Q: The target is a GNAT family acetyltransferase from Eubacteriales, possibly just one domain of it: MTERQKNLIEKNLKAFVHNFGSIRIEKEDYGRGFYVFWPAESDSYIQYCYSIEYLDGWLYGCVQGKLRMKFTEKRECELYG

The starting binder is an antibody Fv: VH: QVQLQQSDAELVKPGASVKISCKASGYTKTLYNIHWVKQKPEQGLEWIGYIKMNDGETKYNEKFKGKATLTADKSSSTAYMQLNSLTSEDSAVYFCKMTPGGYWGQGTTLTVSS VL: DIVMTQSQKFMSTSLGNRVSVTCKASQNVDDDLAWFQQKPGQSPKTLIYSASNRYSGVPDRFTGSGSGTDFTLTINNVQSEDLAEYFCQQSYEYNSTFGGGTKLEIK

How does it sit on the target?

A: Every structure and binding outcome here is a computed prediction, with nothing measured in an assay. H: and L: mark the binder's heavy and light chains, target residues have no prefix, and numbering is sequential along each chain.

CDR-H3 lies against the target's strands, where H:P100 meets E26, Y35, F37 and nearby Y45, and the H:G101 backbone hydrogen-bonds to E26. CDR-H1 follows the loop carrying S44 and Y45. On another target loop, D29 takes hydrogen bonds from H:N33, H:H35 and H:T99, while Y30 rests against H:W47, H:Y50 and L:Y94. Elsewhere, L:Y49 and L:Y55 cover R24 and E26, and L:D31 forms a salt bridge with K6.

Q: Call the best design at any point the parent. Is L:S96T, in CDR-L3, predicted to outperform it?

A: No, predicted performance is on par, so the parent stays. Serine only grazes Y30, whereas threonine hydrogen-bonds to it. The extra methyl group fits, but the new bond brings no evident benefit.

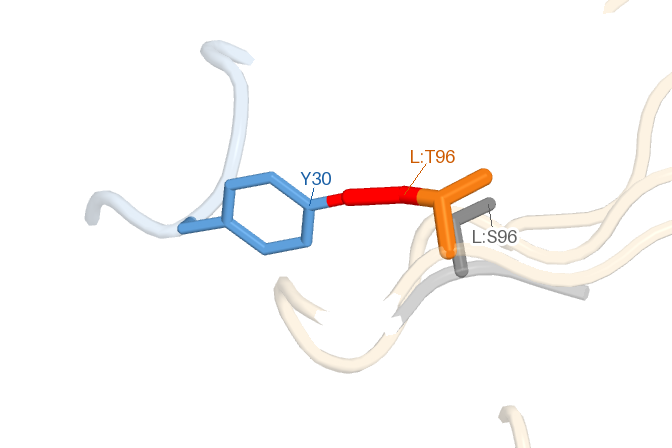
L:S96T beside Y30, with the old side chain in gray, the new one in orange and the target in blue. These views use one predicted model apiece and draw its polar contacts as dashes; a bond that most other predictions lack is treated as absent in the text.

Q: Is L:Y94P, in the same loop, expected to enhance or reduce affinity?

A: It is expected to enhance it, and this mutant becomes the parent. Proline lies against Y30 as tyrosine does, and H:K59 now reaches Y30 too. The compact ring may leave room for that lysine while restraining the loop's backbone.

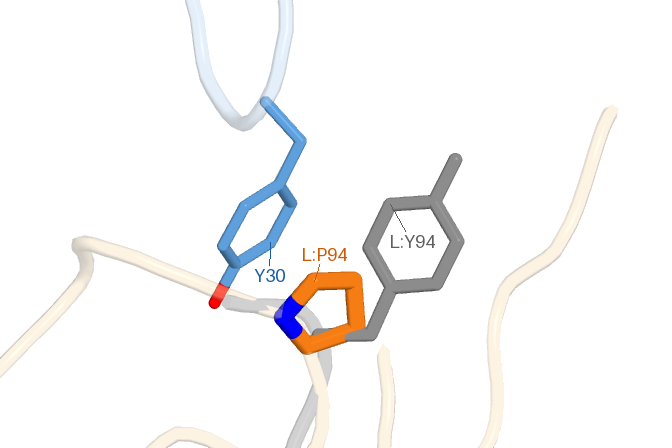
L:Y94P next to the target's Y30.

Q: With H:K29P in CDR-H1, would the binder hold the target more firmly?

A: No, about as firmly in the prediction, and it is not kept. Lysine leans on Y45 and hydrogen-bonds to its backbone. Proline gives up that bond but touches both S44 and Y45, and the H:T28 backbone gains a bond to S44. The changes may offset each other.

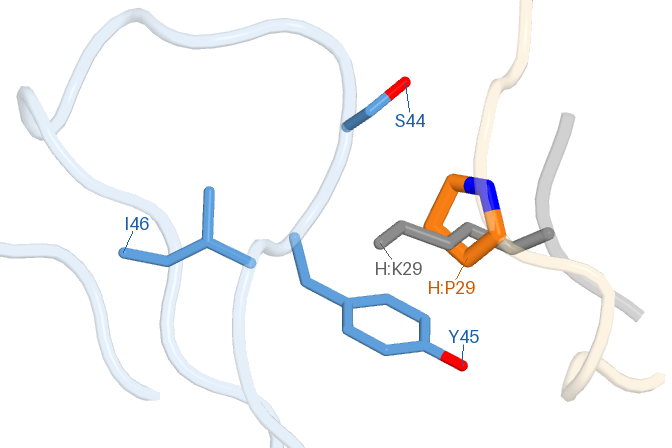
H:K29P with S44, Y45 and I46 of the target.

Q: Does H:P100N, in CDR-H3, outperform the parent?

A: No, its predicted binding is far weaker. Proline nestles among E26, Y35, F37 and Y45, but the asparagine mutant cannot be placed on the target with confidence, so its contacts are unknown. A polar amide is plausibly a poor substitute for a rigid, nonpolar ring on this largely aromatic patch.

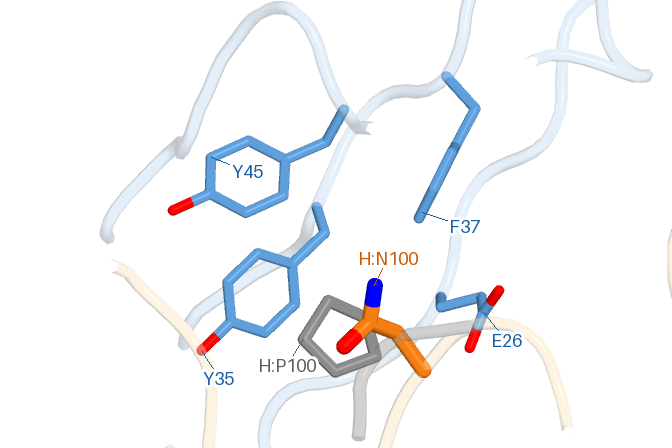
H:P100N overlaid on the parent's pose, with E26, Y35, F37 and Y45.

Q: Should L:N95P, in CDR-L3, raise or lower affinity?

A: It is expected to raise it, and it joins L:Y94P in the new parent. Asparagine has no lasting contact with the target, and proline only brushes Y30. So little contact hardly explains the gain. Consecutive prolines may instead hold the loop in a shape that suits Y30.

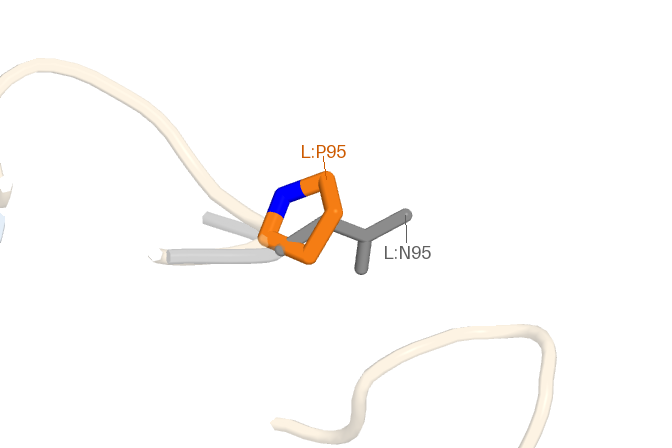
L:N95P, with no target residue near enough to be drawn.

Q: Would H:P100F give a firmer hold?

A: No, the predicted hold is far looser. Phenylalanine touches the same residues as proline, but the surrounding interface shifts. H:V2 and H:Y103 gain contacts with D43, and L:D32 forms a salt bridge with K27. Meanwhile H:Y27 leaves Y45, H:L31 leaves Y35, and H:N33 loses its bond to D29. Being nonpolar is apparently not enough here: proline's size and backbone constraint probably matter too.

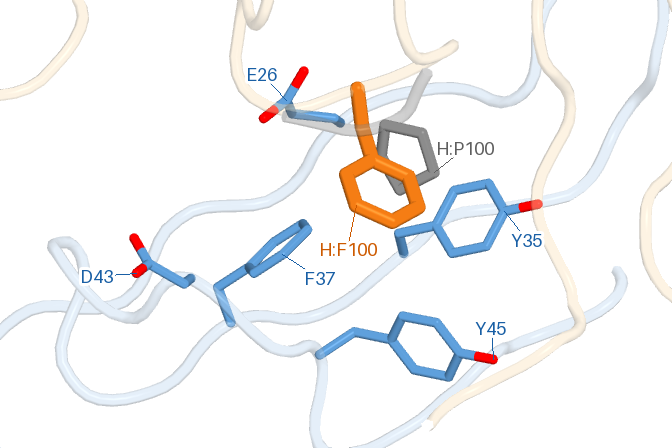
H:P100F among E26, Y35, F37, D43 and Y45.

Q: Is it fair to say that H:Y50I, in CDR-H2, binds better than the parent?

A: No, it is predicted to underperform. In this parent the tyrosine spans D29 and Y30, while isoleucine reaches only Y30. H:N33 and H:T99 lose their bonds to D29 and H:L31 comes off Y35, although L:S56 gains a bond to the E41 backbone. The broad ring may be what seats D29 among its partners.

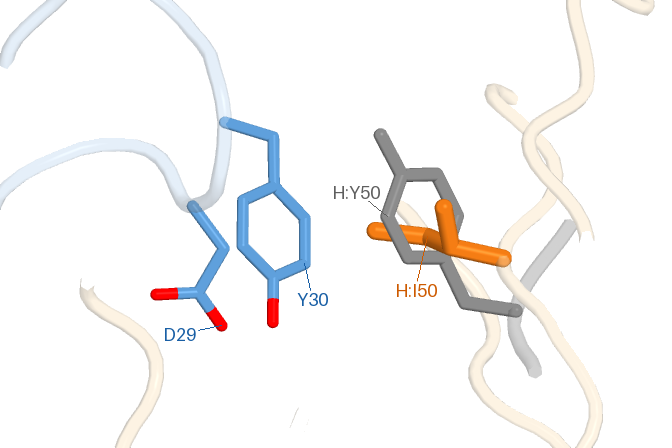
H:Y50I facing D29 and Y30.

Q: Which way is H:Y27F, in CDR-H1, expected to move affinity?

A: Upward, so this mutant is the new parent, with both light-chain prolines retained. Either ring lies against S44 and Y45, and the bond from H:K29 to the Y45 backbone disappears. The contacts do not explain the improvement. Possibly the tyrosine hydroxyl costs something to shield from water without bonding to the target in return.

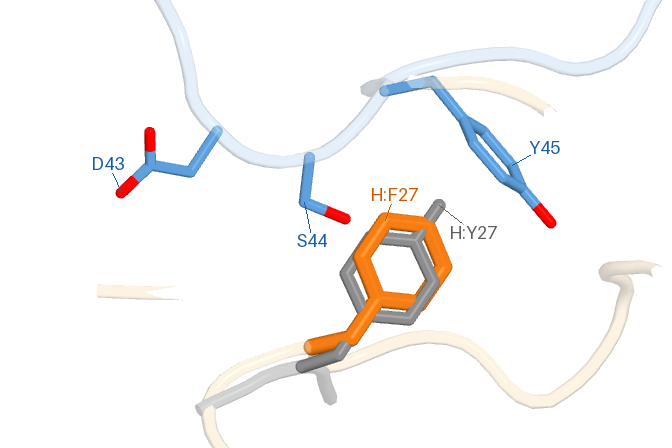
H:Y27F alongside D43, S44 and Y45.

Q: Would the neighbouring replacement H:T28N tighten the grip?

A: No, the modelled grip is much the same, and threonine stays. Both residues hydrogen-bond to S44, which suggests that either small polar residue can serve here.

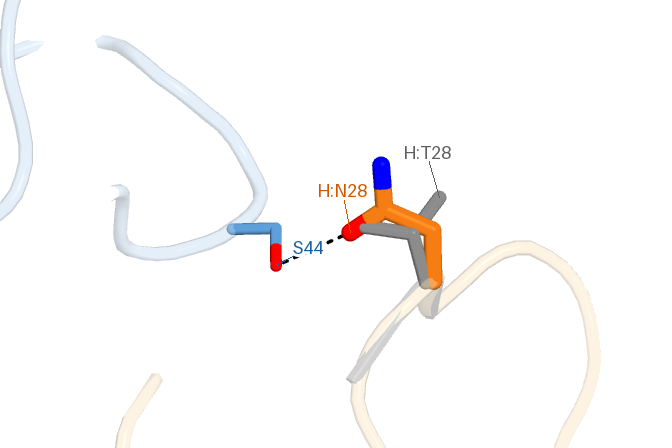
H:T28N beside the target's S44.

Q: Does L:E93S, in CDR-L3, beat the parent?

A: No, the two are predicted to be level, and the parent is unchanged. Glutamate and serine both just skim Y30, so the negative charge seems to matter little.

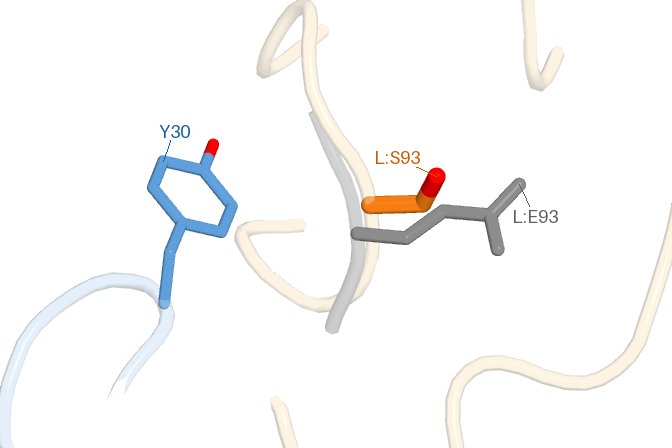
L:E93S near the target's Y30.

Q: Is L:V29I, in CDR-L1, expected to strengthen or weaken binding?

A: It is expected to do neither, and it is not carried forward. Neither valine nor isoleucine keeps in contact with the target, so the added carbon has nothing there to engage.

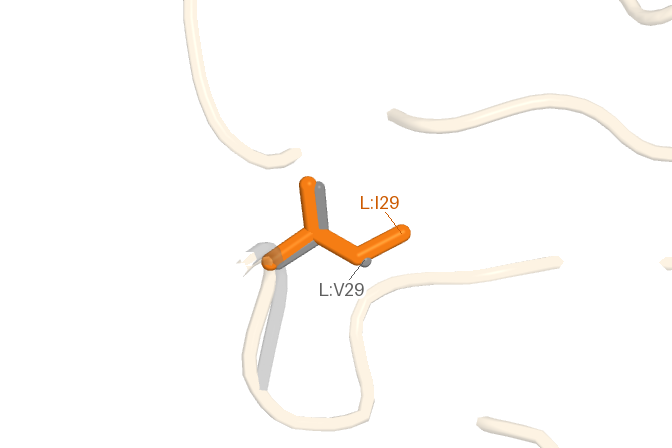
L:V29I, with no target residue within drawing range.

Q: With L:S52T in CDR-L2, would the binder hold on more firmly?

A: No, about as firmly by prediction, so serine remains. The replacement preserves a small hydroxyl-bearing side chain, and neither version makes a sustained contact with the target.

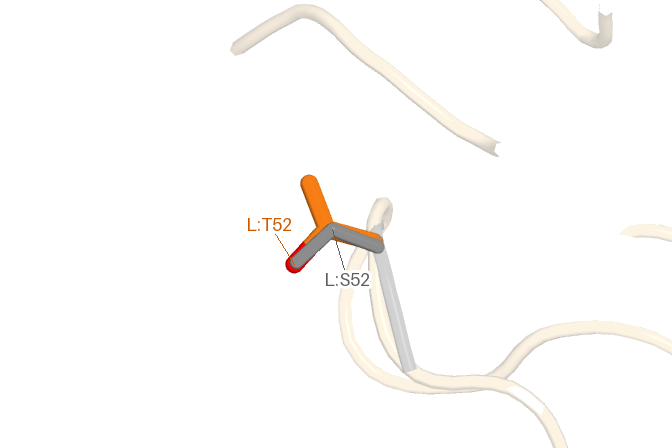
L:S52T, with no target residue close enough to show.

Q: Does L:S96L outperform the parent?

A: No, it is predicted to bind less well. In the current parent, L:S96 hydrogen-bonds to Y30 through its own backbone. Leucine presses against Y30, but that bond is gone. Since threonine is tolerated in the starting design, the position seems to prefer a small polar residue, and leucine's bulk may push Y30 out of bonding position.

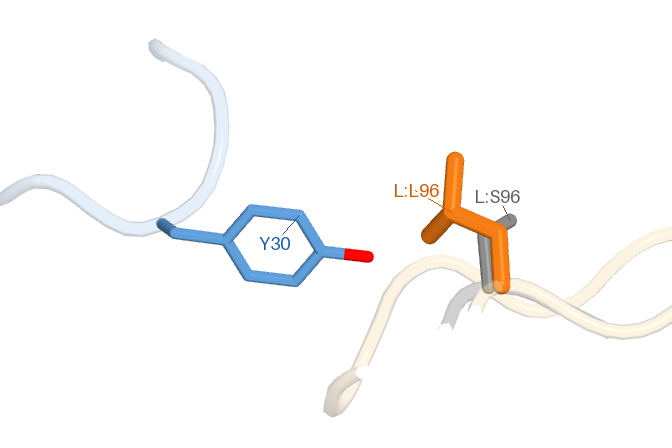
L:S96L next to the target's Y30.

Q: Is H:G101P, in CDR-H3, expected to enhance or reduce affinity?

A: It is expected to reduce it sharply. Glycine bonds to E26 through its backbone, whereas proline has no backbone NH to donate and rests on F37 instead. H:P100 also loses touch with E26, and H:Y103 trades its bond to the D43 backbone for a different bond to that residue. The loop probably needs glycine's free NH and perhaps its wide range of backbone angles.

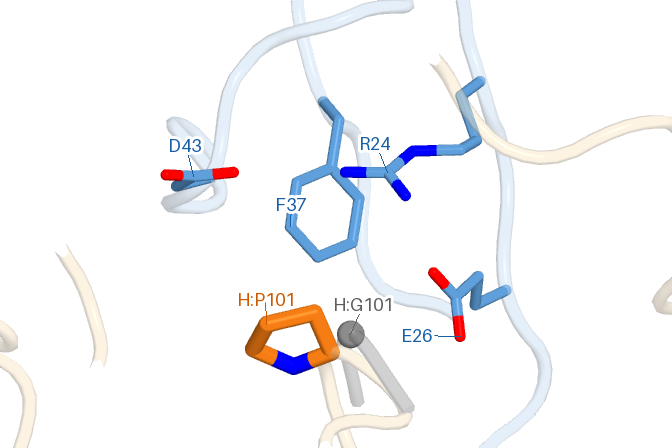
H:G101P with R24, E26, F37 and D43.

Q: Would H:P100H hold the target more firmly?

A: No, far less firmly in the prediction. Histidine keeps proline's contacts with E26, Y35 and F37 but misses Y45. As with phenylalanine, H:L31 comes away from Y35, L:D32 pairs with K27 and H:Y103 bonds differently to D43, here losing its backbone bond. Asparagine, phenylalanine and histidine differ widely yet all fare badly, which points to proline's particular shape and rigidity.

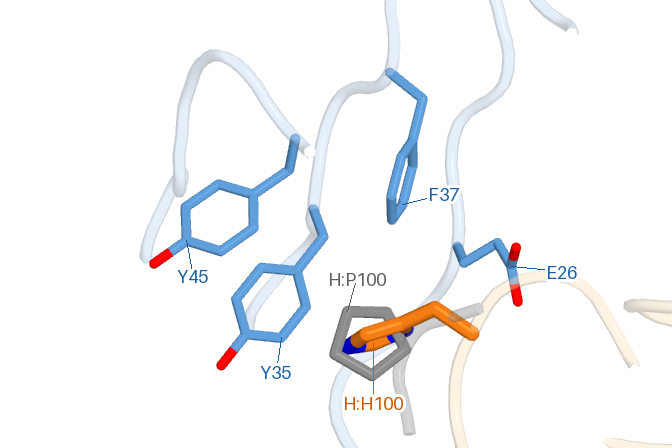
H:P100H among E26, Y35, F37 and Y45.

Q: Is L:S56D, in CDR-L2, an improvement on the parent?

A: No, predicted performance is on par, and it is left out. Serine and aspartate both lie against E41. A negative charge beside a glutamate could be unfavorable, but no penalty shows, perhaps because water screens the charges.

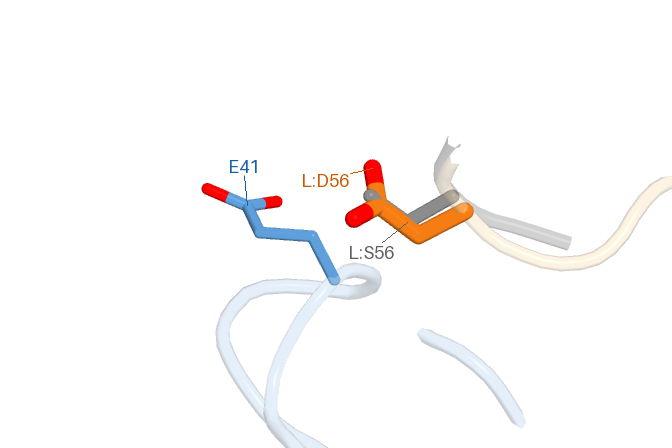
L:S56D beside the target's E41.

Q: Is L:P94Y, which restores the starting residue, expected to enhance or reduce affinity?

A: It is expected to reduce it, so proline stays. Tyrosine still meets Y30, but H:K59 no longer does. This mirrors the forward replacement and shows that the predicted preference for proline persists with L:N95P and H:Y27F present.

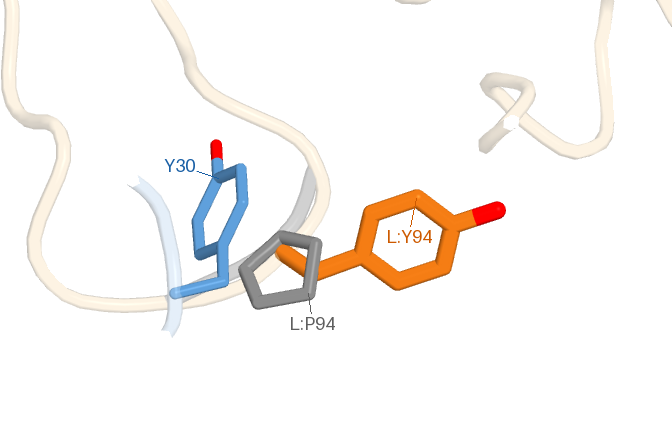
L:P94Y against the target's Y30.

Q: Which design comes out best overall?

A: The one carrying H:Y27F/L:Y94P/L:N95P. It is predicted to bind far better than the starting design, and its interface is modelled with confidence.

Its sequence is: VH: QVQLQQSDAELVKPGASVKISCKASGFTKTLYNIHWVKQKPEQGLEWIGYIKMNDGETKYNEKFKGKATLTADKSSSTAYMQLNSLTSEDSAVYFCKMTPGGYWGQGTTLTVSS VL: DIVMTQSQKFMSTSLGNRVSVTCKASQNVDDDLAWFQQKPGQSPKTLIYSASNRYSGVPDRFTGSGSGTDFTLTINNVQSEDLAEYFCQQSYEPPSTFGGGTKLEIK

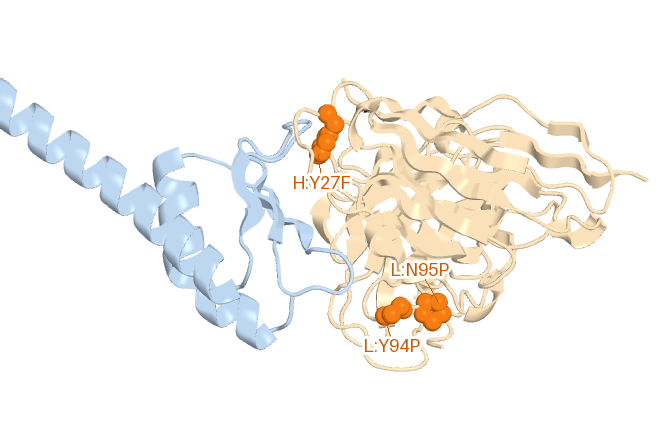
The final complex, with the target in pale blue, the binder in pale orange and the side chains that differ from the start as orange spheres.

Q: What does this target want from a binder?

A: On the patch formed by E26, Y35, F37 and Y45, the predictions strongly favor proline at H:100, followed by glycine at H:101 with its backbone free to bond to E26. Around D29 and Y30, they favor the broad ring of H:Y50, prolines at L:94 and L:95, and a small polar residue at L:96. Along S44 and Y45, they prefer phenylalanine to tyrosine at H:27.

The best model also keeps H:N33, H:H35 and H:T99 bonded to D29, H:L31 against Y35 and Y48, L:Y49 and L:Y55 over R24 and E26, and L:D31 paired with K6, though no mutant tests those binder positions directly. The replacements tried at H:28, H:29, L:29, L:52, L:56 and L:93 make little predicted difference.

The predictions argue against polar or bulky substitutes for H:P100, proline at H:101, isoleucine at H:50, tyrosine at L:94 and leucine at L:96. They favor proline only at particular sites, and they do not reward new contacts that come at the expense of the existing fit around E26, D29, Y30 and Y35.